How can a small protein hold on to a surface where oily and charged groups lie side by side? This site, on a NUDIX domain-containing protein from Devosiaceae, mixes aromatic and aliphatic side chains with acids, histidines and arginines. A binder has to cover nonpolar patches without stranding polar groups away from water.

Target sequence: MISVDMAGGRFNFRVAGIAVRAGHVLVHRAHWDSHWSLPGGRIELGEESAVALAREIEEELGVTAQVGSLRFVMENFFVDRGRRFHEIGFYYDVTLPDRFPFREDGGVCHFCEDGDARLEFKWVPMASASLDAINFQPARLRGRMGELGAPVHIAHDERAS

Starting binder, 75 residues: MKKKVIQPIPYEEGKDITVQVFTDKGKRFLYIIVLLKENFYLVIVVNLDTGEVWETFAETFEEAEEEAEEYILSQ

The predicted pose of the binder on its target:
């Protein structure tokens, strides 16, 4: 994740993948988190976002993924610990090889160690109710990851909530 | 959950971050230009019809705008 200072606060740039199989989306969390999210990663300075996503997926899942088109661009404006943030999140379609495990029963299908974190991965139905039940973040994508068509640009100001 | 002060993060064209939608020949593009550090800009163009993403870097804001425009016009 690129994270830099600017005159009005901080800028963050993050990338994540939407991997779909049999009406399910792949989600992950660190063992200690209370919410699930899309697999994603840090973008290195000078690295293209799709390349960064492919690299992070290979590191975490042990497979080479095909990174497809961008599905969502999210701008998020918030304040954290007295600092103002403007965050841009890129959400790409991702295709995983068939050999990557799939469990329709919702059990954890894969683990990855990342420093002190243990990452858990599972497949969940894309329906809003299923994503609500696991406190999936970002909430604005719940029920939208199965939509087809042109990419969607979303701007959300959390400071108004 | 942190309580947050409600203000948009201000930015100025050519200084910190620029996010604009640009239309050329009926095609829609989102372009993003970010100053990452002194003389180092990230330039991103998103085709809002296809989801294709193009990224490059520039040393000045003017160069960044030229790169984005040249890419868009070539599409």

All structures and outcomes here are computed, so a change in binding is a prediction and never a measurement. Each variant carries mutations in the binder and is compared with the parent, the best design up to that point. The starting design meets the target mainly through its strands.

What follows from Y to I at position 11, L to A at position 48 and E to K at position 55? Binder Y11 grazes target H86, L48 grazes target A150 and P151, and E55 lies against target E48 and hydrogen-bonds to S49.

Prediction: The variant is expected to hurt badly, and the parent stays. No reliable bound arrangement emerges. Losing the S49 bonds may contribute, but the three mutations cannot be separated.

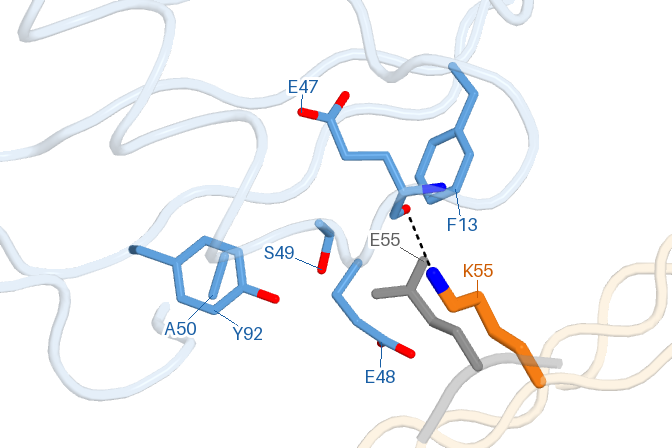
E to K at position 55 near target E47, E48 and S49, with the old side chain gray, the new one orange and target residues blue. These views use one predicted model apiece and draw its polar contacts as dashes; some don't hold up in repeat predictions, and the text doesn't count them.

What about V to I at position 19, L to M at position 30 and F to A at position 40? These rest on target E75, on V73 and H153, and on L45, respectively.

Prediction: The effect is negative, so the parent is kept. The binder shifts: I19 still meets target E75, M30 keeps only H153, and A40 loses contact. Binder F57 replaces L36 against target L45. Thinner nonpolar coverage is a plausible cause.

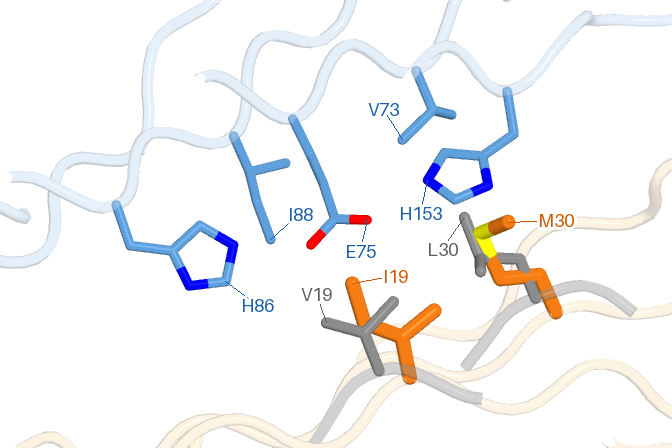
V to I at position 19 and L to M at position 30, with target V73, E75 and H153.

How does the binder fare with E to D at position 13, F to E at position 22 and L to F at position 42? Only L42, in strand 4, has a steady contact, with target F13.

Prediction: The set is strongly beneficial and becomes the parent. Binder F42 spans target F11, F13 and L45, D13 brushes target A7, and E22 has no steady partner. The binder moves, losing contacts at target M6 and A7, while its Q7 reaches target F77 and its D16 and T18 hydrogen-bond to target H86 and E75. The new seating may matter more than any one side chain.

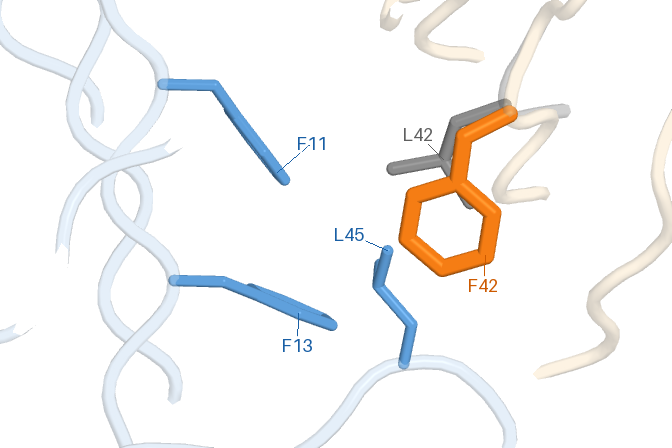
L to F at position 42, superimposed, with target F11, F13 and L45.

What comes of E to L at position 12 with I to M at position 44? Loop residue E12 skims target A7, and I44 sits on target F13.

Prediction: The pair is harmful and is dropped. Binder L12 reaches target M6, G9 and F11, and M44 adds F90, but binder F42 leaves target F11 and V53 leaves F90. The new contacts may come at the expense of better ones.

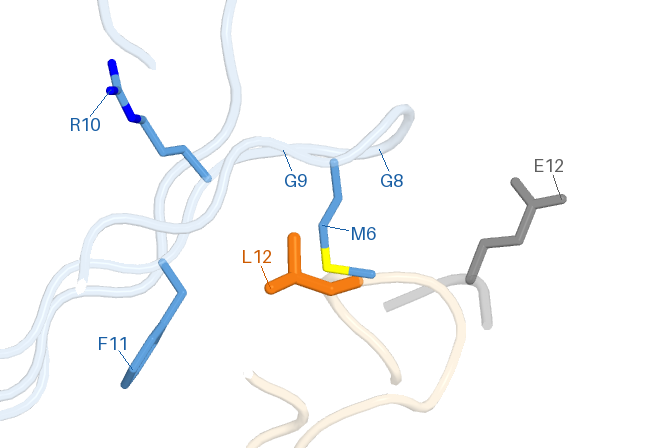
E to L at position 12, superimposed, with target M6, G9 and F11.

Consider D to S at position 16, Q to L at position 20, L to I at position 30 and F to E at position 42. D16 and Q20 hydrogen-bond to target H86 and H153, L30 covers target V73 and H153, and F42 covers target F11, F13 and L45. What happens?

Prediction: The effect is strongly negative, with no dependable pose, and the parent stands. Removing hydrogen-bond partners and pressing an acid against a nonpolar patch could both be costly.

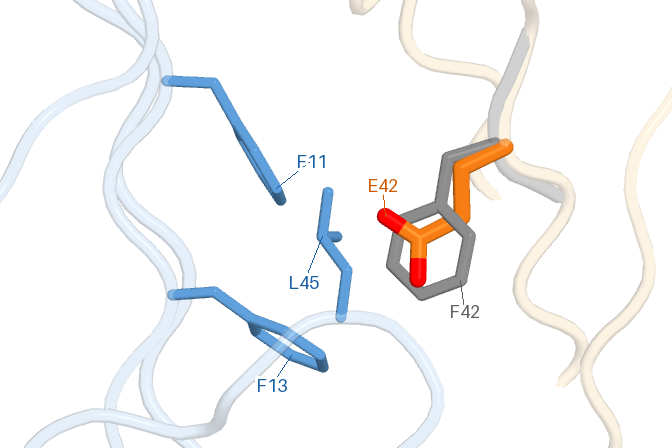
F to E at position 42, superimposed, with target F11, F13 and L45.

What is the effect of Q to R at position 20, T to A at position 50, V to T at position 53 and F to Y at position 57? Q20 bonds to target H153, V53 rests on target F90, and T50 and F57 lightly touch target P151 and G46.

Prediction: These mutations are expected to hurt and are not kept. Yet binder R20 bonds to target H153, T53 to S49 and Y92, and Y57 to the G46 backbone, while A50 grazes S69. The new hydrogen bonds may not repay the cost of taking polar groups out of water.

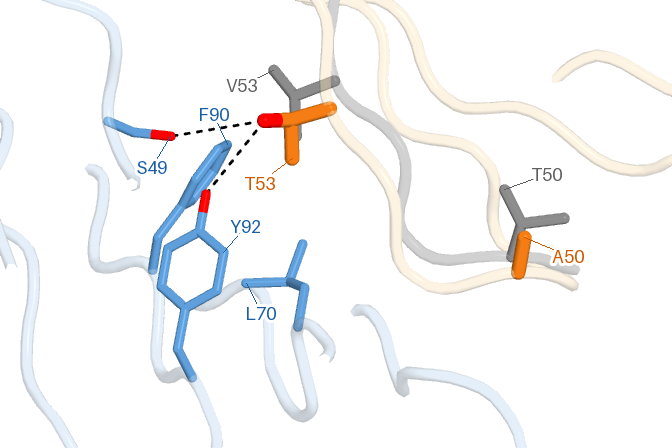
V to T at position 53 and T to A at position 50, with target S49, F90 and Y92.

How about E to T at position 12, R to E at position 28 and L to I at position 30? E12 and R28 just reach target A7 and A150, and L30 lies on target V73 and H153.

Prediction: The variant is deleterious, leaving the parent in place. Binder T12 brushes target M6 and R84, E28 has no steady contact, and I30 keeps both partners. Binder Q20 loses its bond to target H153, which may explain part of the decline.

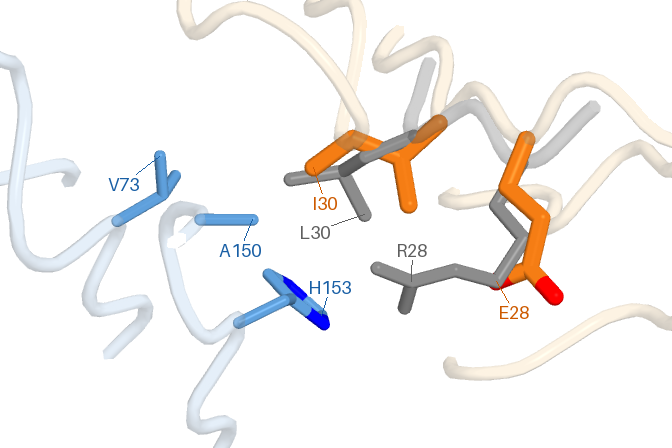
L to I at position 30 and R to E at position 28, with target V73, A150 and H153.

What do D to Q at position 13 and L to V at position 30 do? D13 grazes target A7, and L30 again starts on V73 and H153.

Prediction: They are about neutral, and the parent is retained. Q13 makes no steady contact, V30 keeps only target H153, and binder D16 loses its bond to target H86. Binder L48 now meets target H153, perhaps compensating.

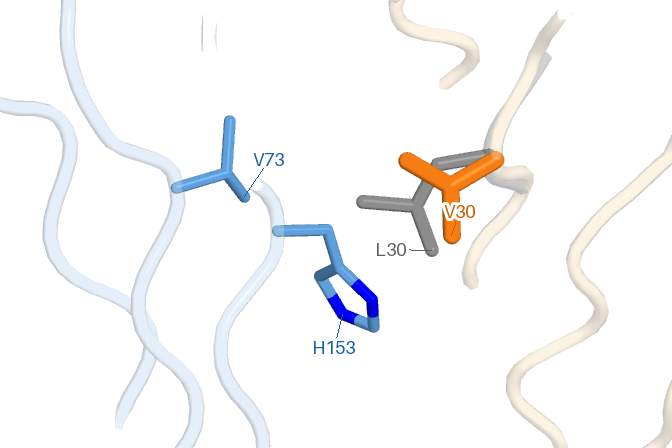
L to V at position 30, with target V73 and H153.

What results from E to M at position 55 and E to D at position 59? In this parent, E55 of strand 5 only skims target F13 and E47, and E59 has no steady contact.

Prediction: The pair is expected to help and is carried forward. M55 settles on target F13, while D59 stays free. Binder I9 and Y11 also gain target R84 and R10. A flexible nonpolar chain probably suits a spot between a ring and target acids better than another acid does.

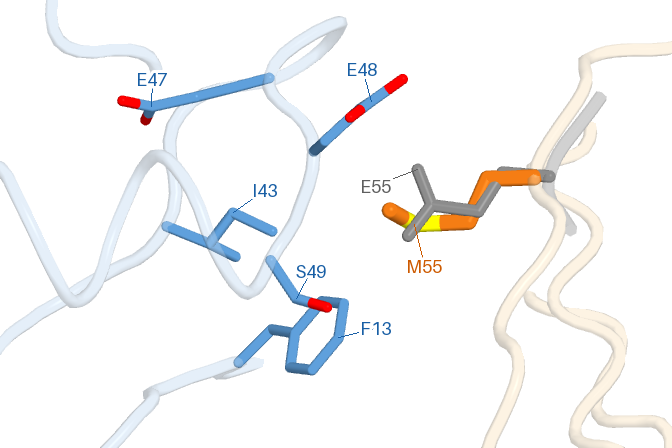
E to M at position 55, with target F13, E47 and E48.

What if P goes to A at position 10 and F to L at position 42? The P10 backbone hydrogen-bonds to target R84, and F42 lies on target F11 and F13.

Prediction: The change is harmless but no gain, so the parent stays. A10 only grazes target R84, and binder I9 and Y11 lose their contact with target R84 and bond to R10. L42 holds both rings, suggesting that this position need not be aromatic.

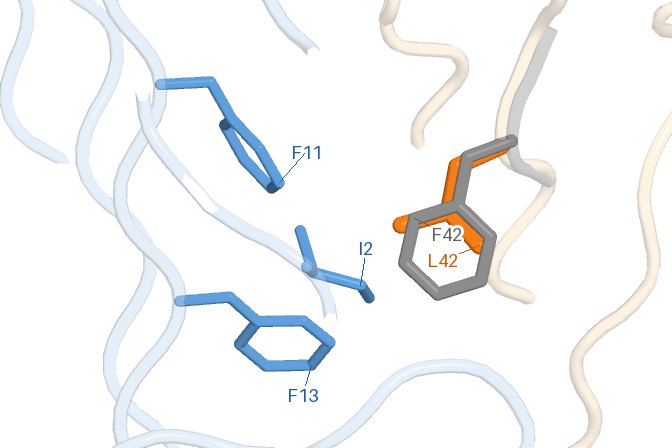
F to L at position 42, with target F11 and F13.

Take L to I at position 36, G to I at position 51 and M to Y at position 55. L36 contacts target L45, G51 skims target L70 and P151, and M55 contacts target F13. How does this compare?

Prediction: It is highly deleterious and is discarded. No trustworthy complex forms in the model. Branching at 36 or added bulk at 51 and 55 might disrupt the fit.

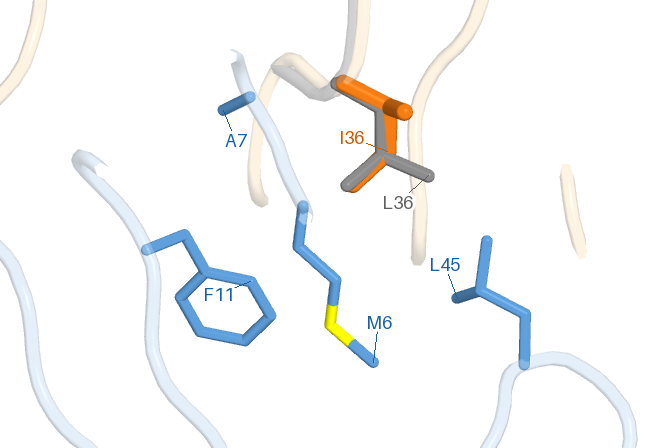
L to I at position 36, superimposed, with target A7, F11 and L45.

What happens with I to V at position 6 and V to A at position 53? I6 brushes target H153 and A155, and V53 sits on target F90.

Prediction: The effect is negative, and neither mutation is kept. V6 meets target H153 and A53 still reaches F90, but binder I9 and Y11 lose target R84 and R10. Alanine may fill the space beside F90 less well.

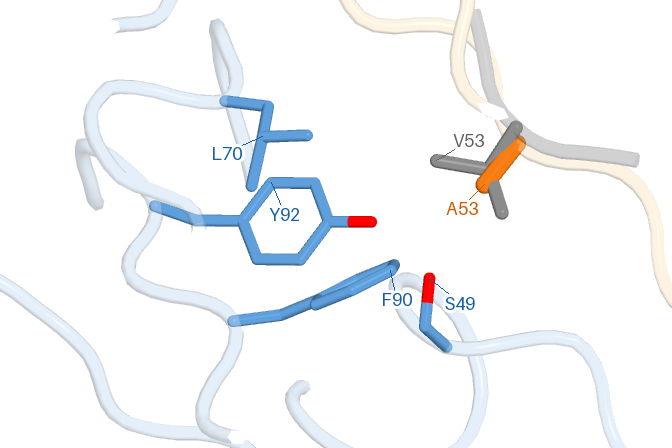
V to A at position 53, with target L70, F90 and Y92.

And Q to R at position 7, V to L at position 53 and F to I at position 57? The old residues lie against target F77, F90 and L45, respectively.

Prediction: This is expected to hurt a great deal, and the parent remains. L53 keeps target F90, but R7 and I57 lose their partners, and binder I9 and Y11 leave target H86 and R10. Loosening several parts of the interface at once probably explains the size of the loss.

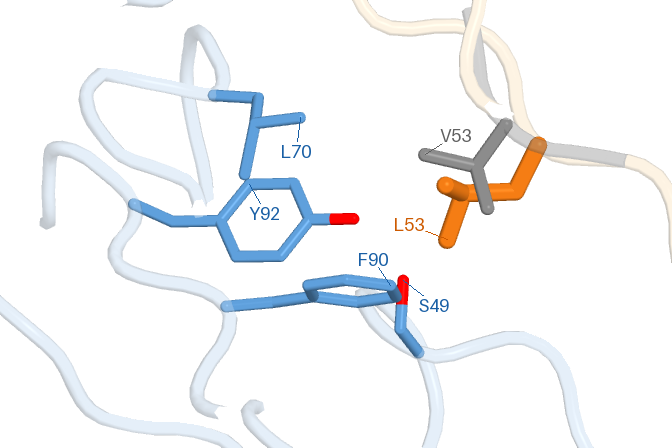
V to L at position 53, with target L70, F90 and Y92.

What about P to E at position 8, F to H at position 42, T to N at position 50 and W to F at position 54? P8 and T50 graze target R159 and P151, F42 covers target F11 and F13, and W54 has no steady contact.

Prediction: The combination is helpful and becomes the parent. H42 only brushes the two rings, N50 still grazes target P151, and E8 and F54 have no steady partners. Binder F57 gains target G46, but the contacts do not really explain the improvement.

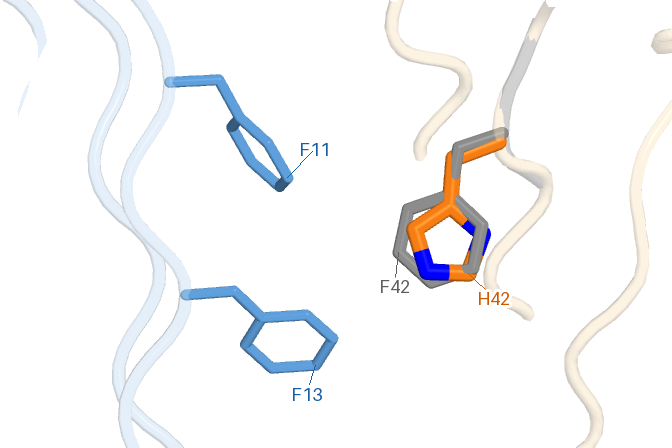
F to H at position 42, with target F11 and F13.

How do L to V at position 30 and L to H at position 36 fare? L30 covers target V73 and H153. L36, in strand 3, covers target F11 and L45 and forms a backbone hydrogen bond with A7.

Prediction: The effect is strongly negative, so the parent holds. V30 keeps only target H153, and H36 merely skims V4 and A7. Since V30 was tolerated in an earlier variant, suspicion falls on the loss of leucine's packing and backbone bond at 36.

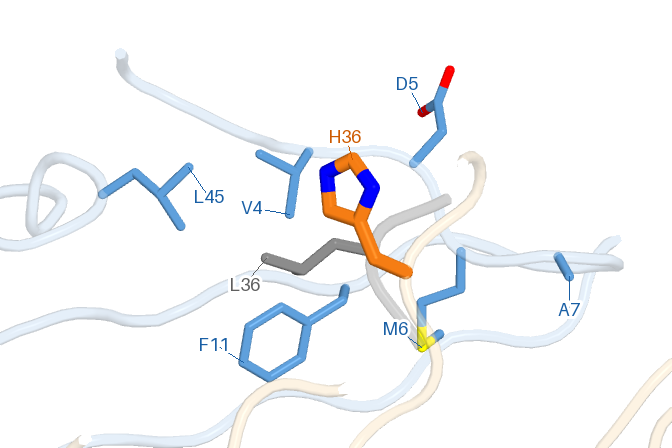
L to H at position 36, with target V4, A7, F11 and L45.

What comes of I to K at position 9 and I to A at position 44? I9, in strand 1, nestles against target F77, R84 and H86, and I44 touches target F13.

Prediction: The variant is harmful and is set aside. K9 lies near the like charge of target R159, A44 loses contact, and binder Q7 and D16 lose bonds to target D157 and H86. Repulsion and lost packing are both likely costs.

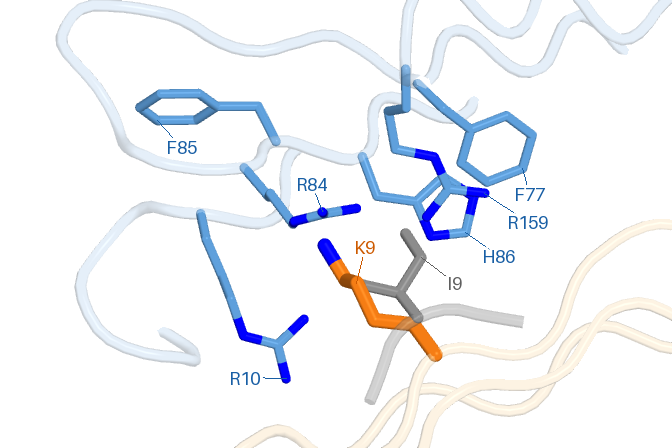
I to K at position 9, with target F77, R84, H86 and R159.

What follows from Q to R at position 20 and L to S at position 30? Q20 hydrogen-bonds to target H153, and L30 covers that residue and V73.

Prediction: The pair is expected to hurt, and the parent is unchanged. R20 only grazes target H153, while S30 bonds to it but leaves V73. Binder I6 and I9 lose target H153 and R84. Serine's bond seemingly cannot make up for these losses.

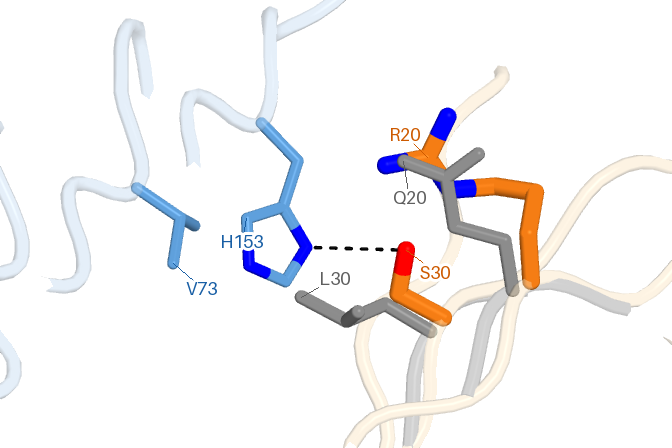
L to S at position 30 and Q to R at position 20, with target V73 and H153.

What is the result of I to G at position 9, V to F at position 34 and V to T at position 53? I9 contacts target F77, R84 and H86, V34 contacts F11, and V53 contacts F90.

Prediction: The mutations are very harmful and are not adopted. F34 and T53 keep their partners, but G9 has none, and binder Q7, Y11 and D16 lose bonds to target D157, R10 and H86. Without the isoleucine, strand 1 may be poorly anchored.

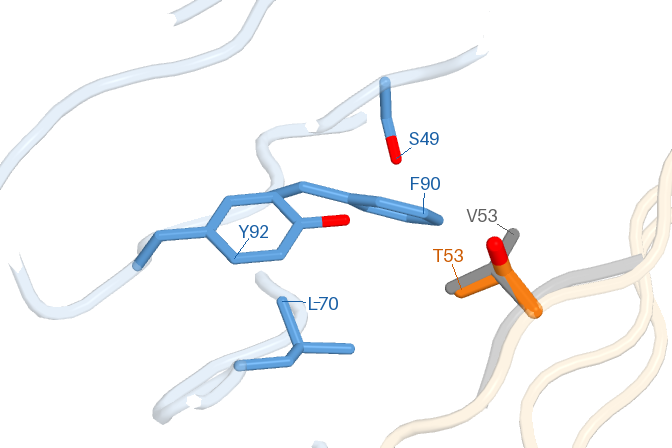
V to T at position 53, with target S49, F90 and Y92.

The best design overall is the variant that introduces H42. It carries E8, D13, E22, H42, N50, F54, M55 and D59, and it is predicted to bind far better than the start, with a confidently modelled interface.

Final sequence: MKKKVIQEIPYEDGKDITVQVETDKGKRFLYIIVLLKENFYHVIVVNLDNGEVFMTFADTFEEAEEEAEEYILSQ

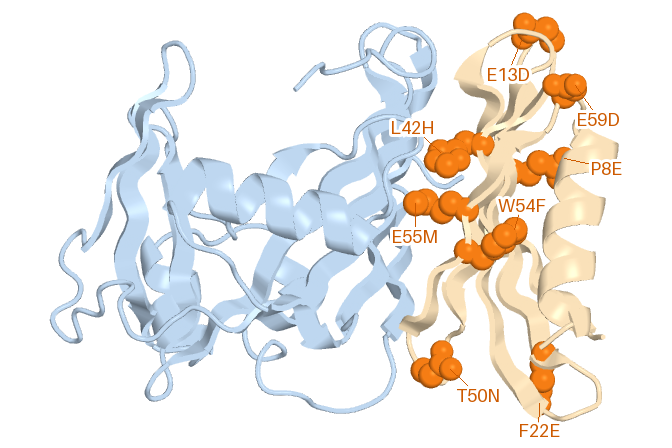
The final complex, with the target pale blue, the binder pale orange and side chains that differ from the start as orange spheres.

The predictions favor a nonpolar binder face over the target's rings and aliphatic residues: V34 and L36 on target F11, I44 and M55 on F13, L36 and F57 on L45, V46 and V53 on F90, L30 on V73, and I32 on I88. Binder I9 adds packing against target F77, R84 and H86. Polar partners complete the interface, with binder Q7, Y11, D16, T18 and Q20 bonding to target D157, R10, H86, E75 and H153, respectively.

Position 42 accommodates F, L or H, and position 30 can accept V. Every variant that replaces I9, Q20, L36, I44 or V53 is predicted to do worse, though always alongside other mutations. The predictions argue against an acid facing target F11 and F13, a positive charge near target R159, and trading nonpolar packing for extra hydrogen bonds.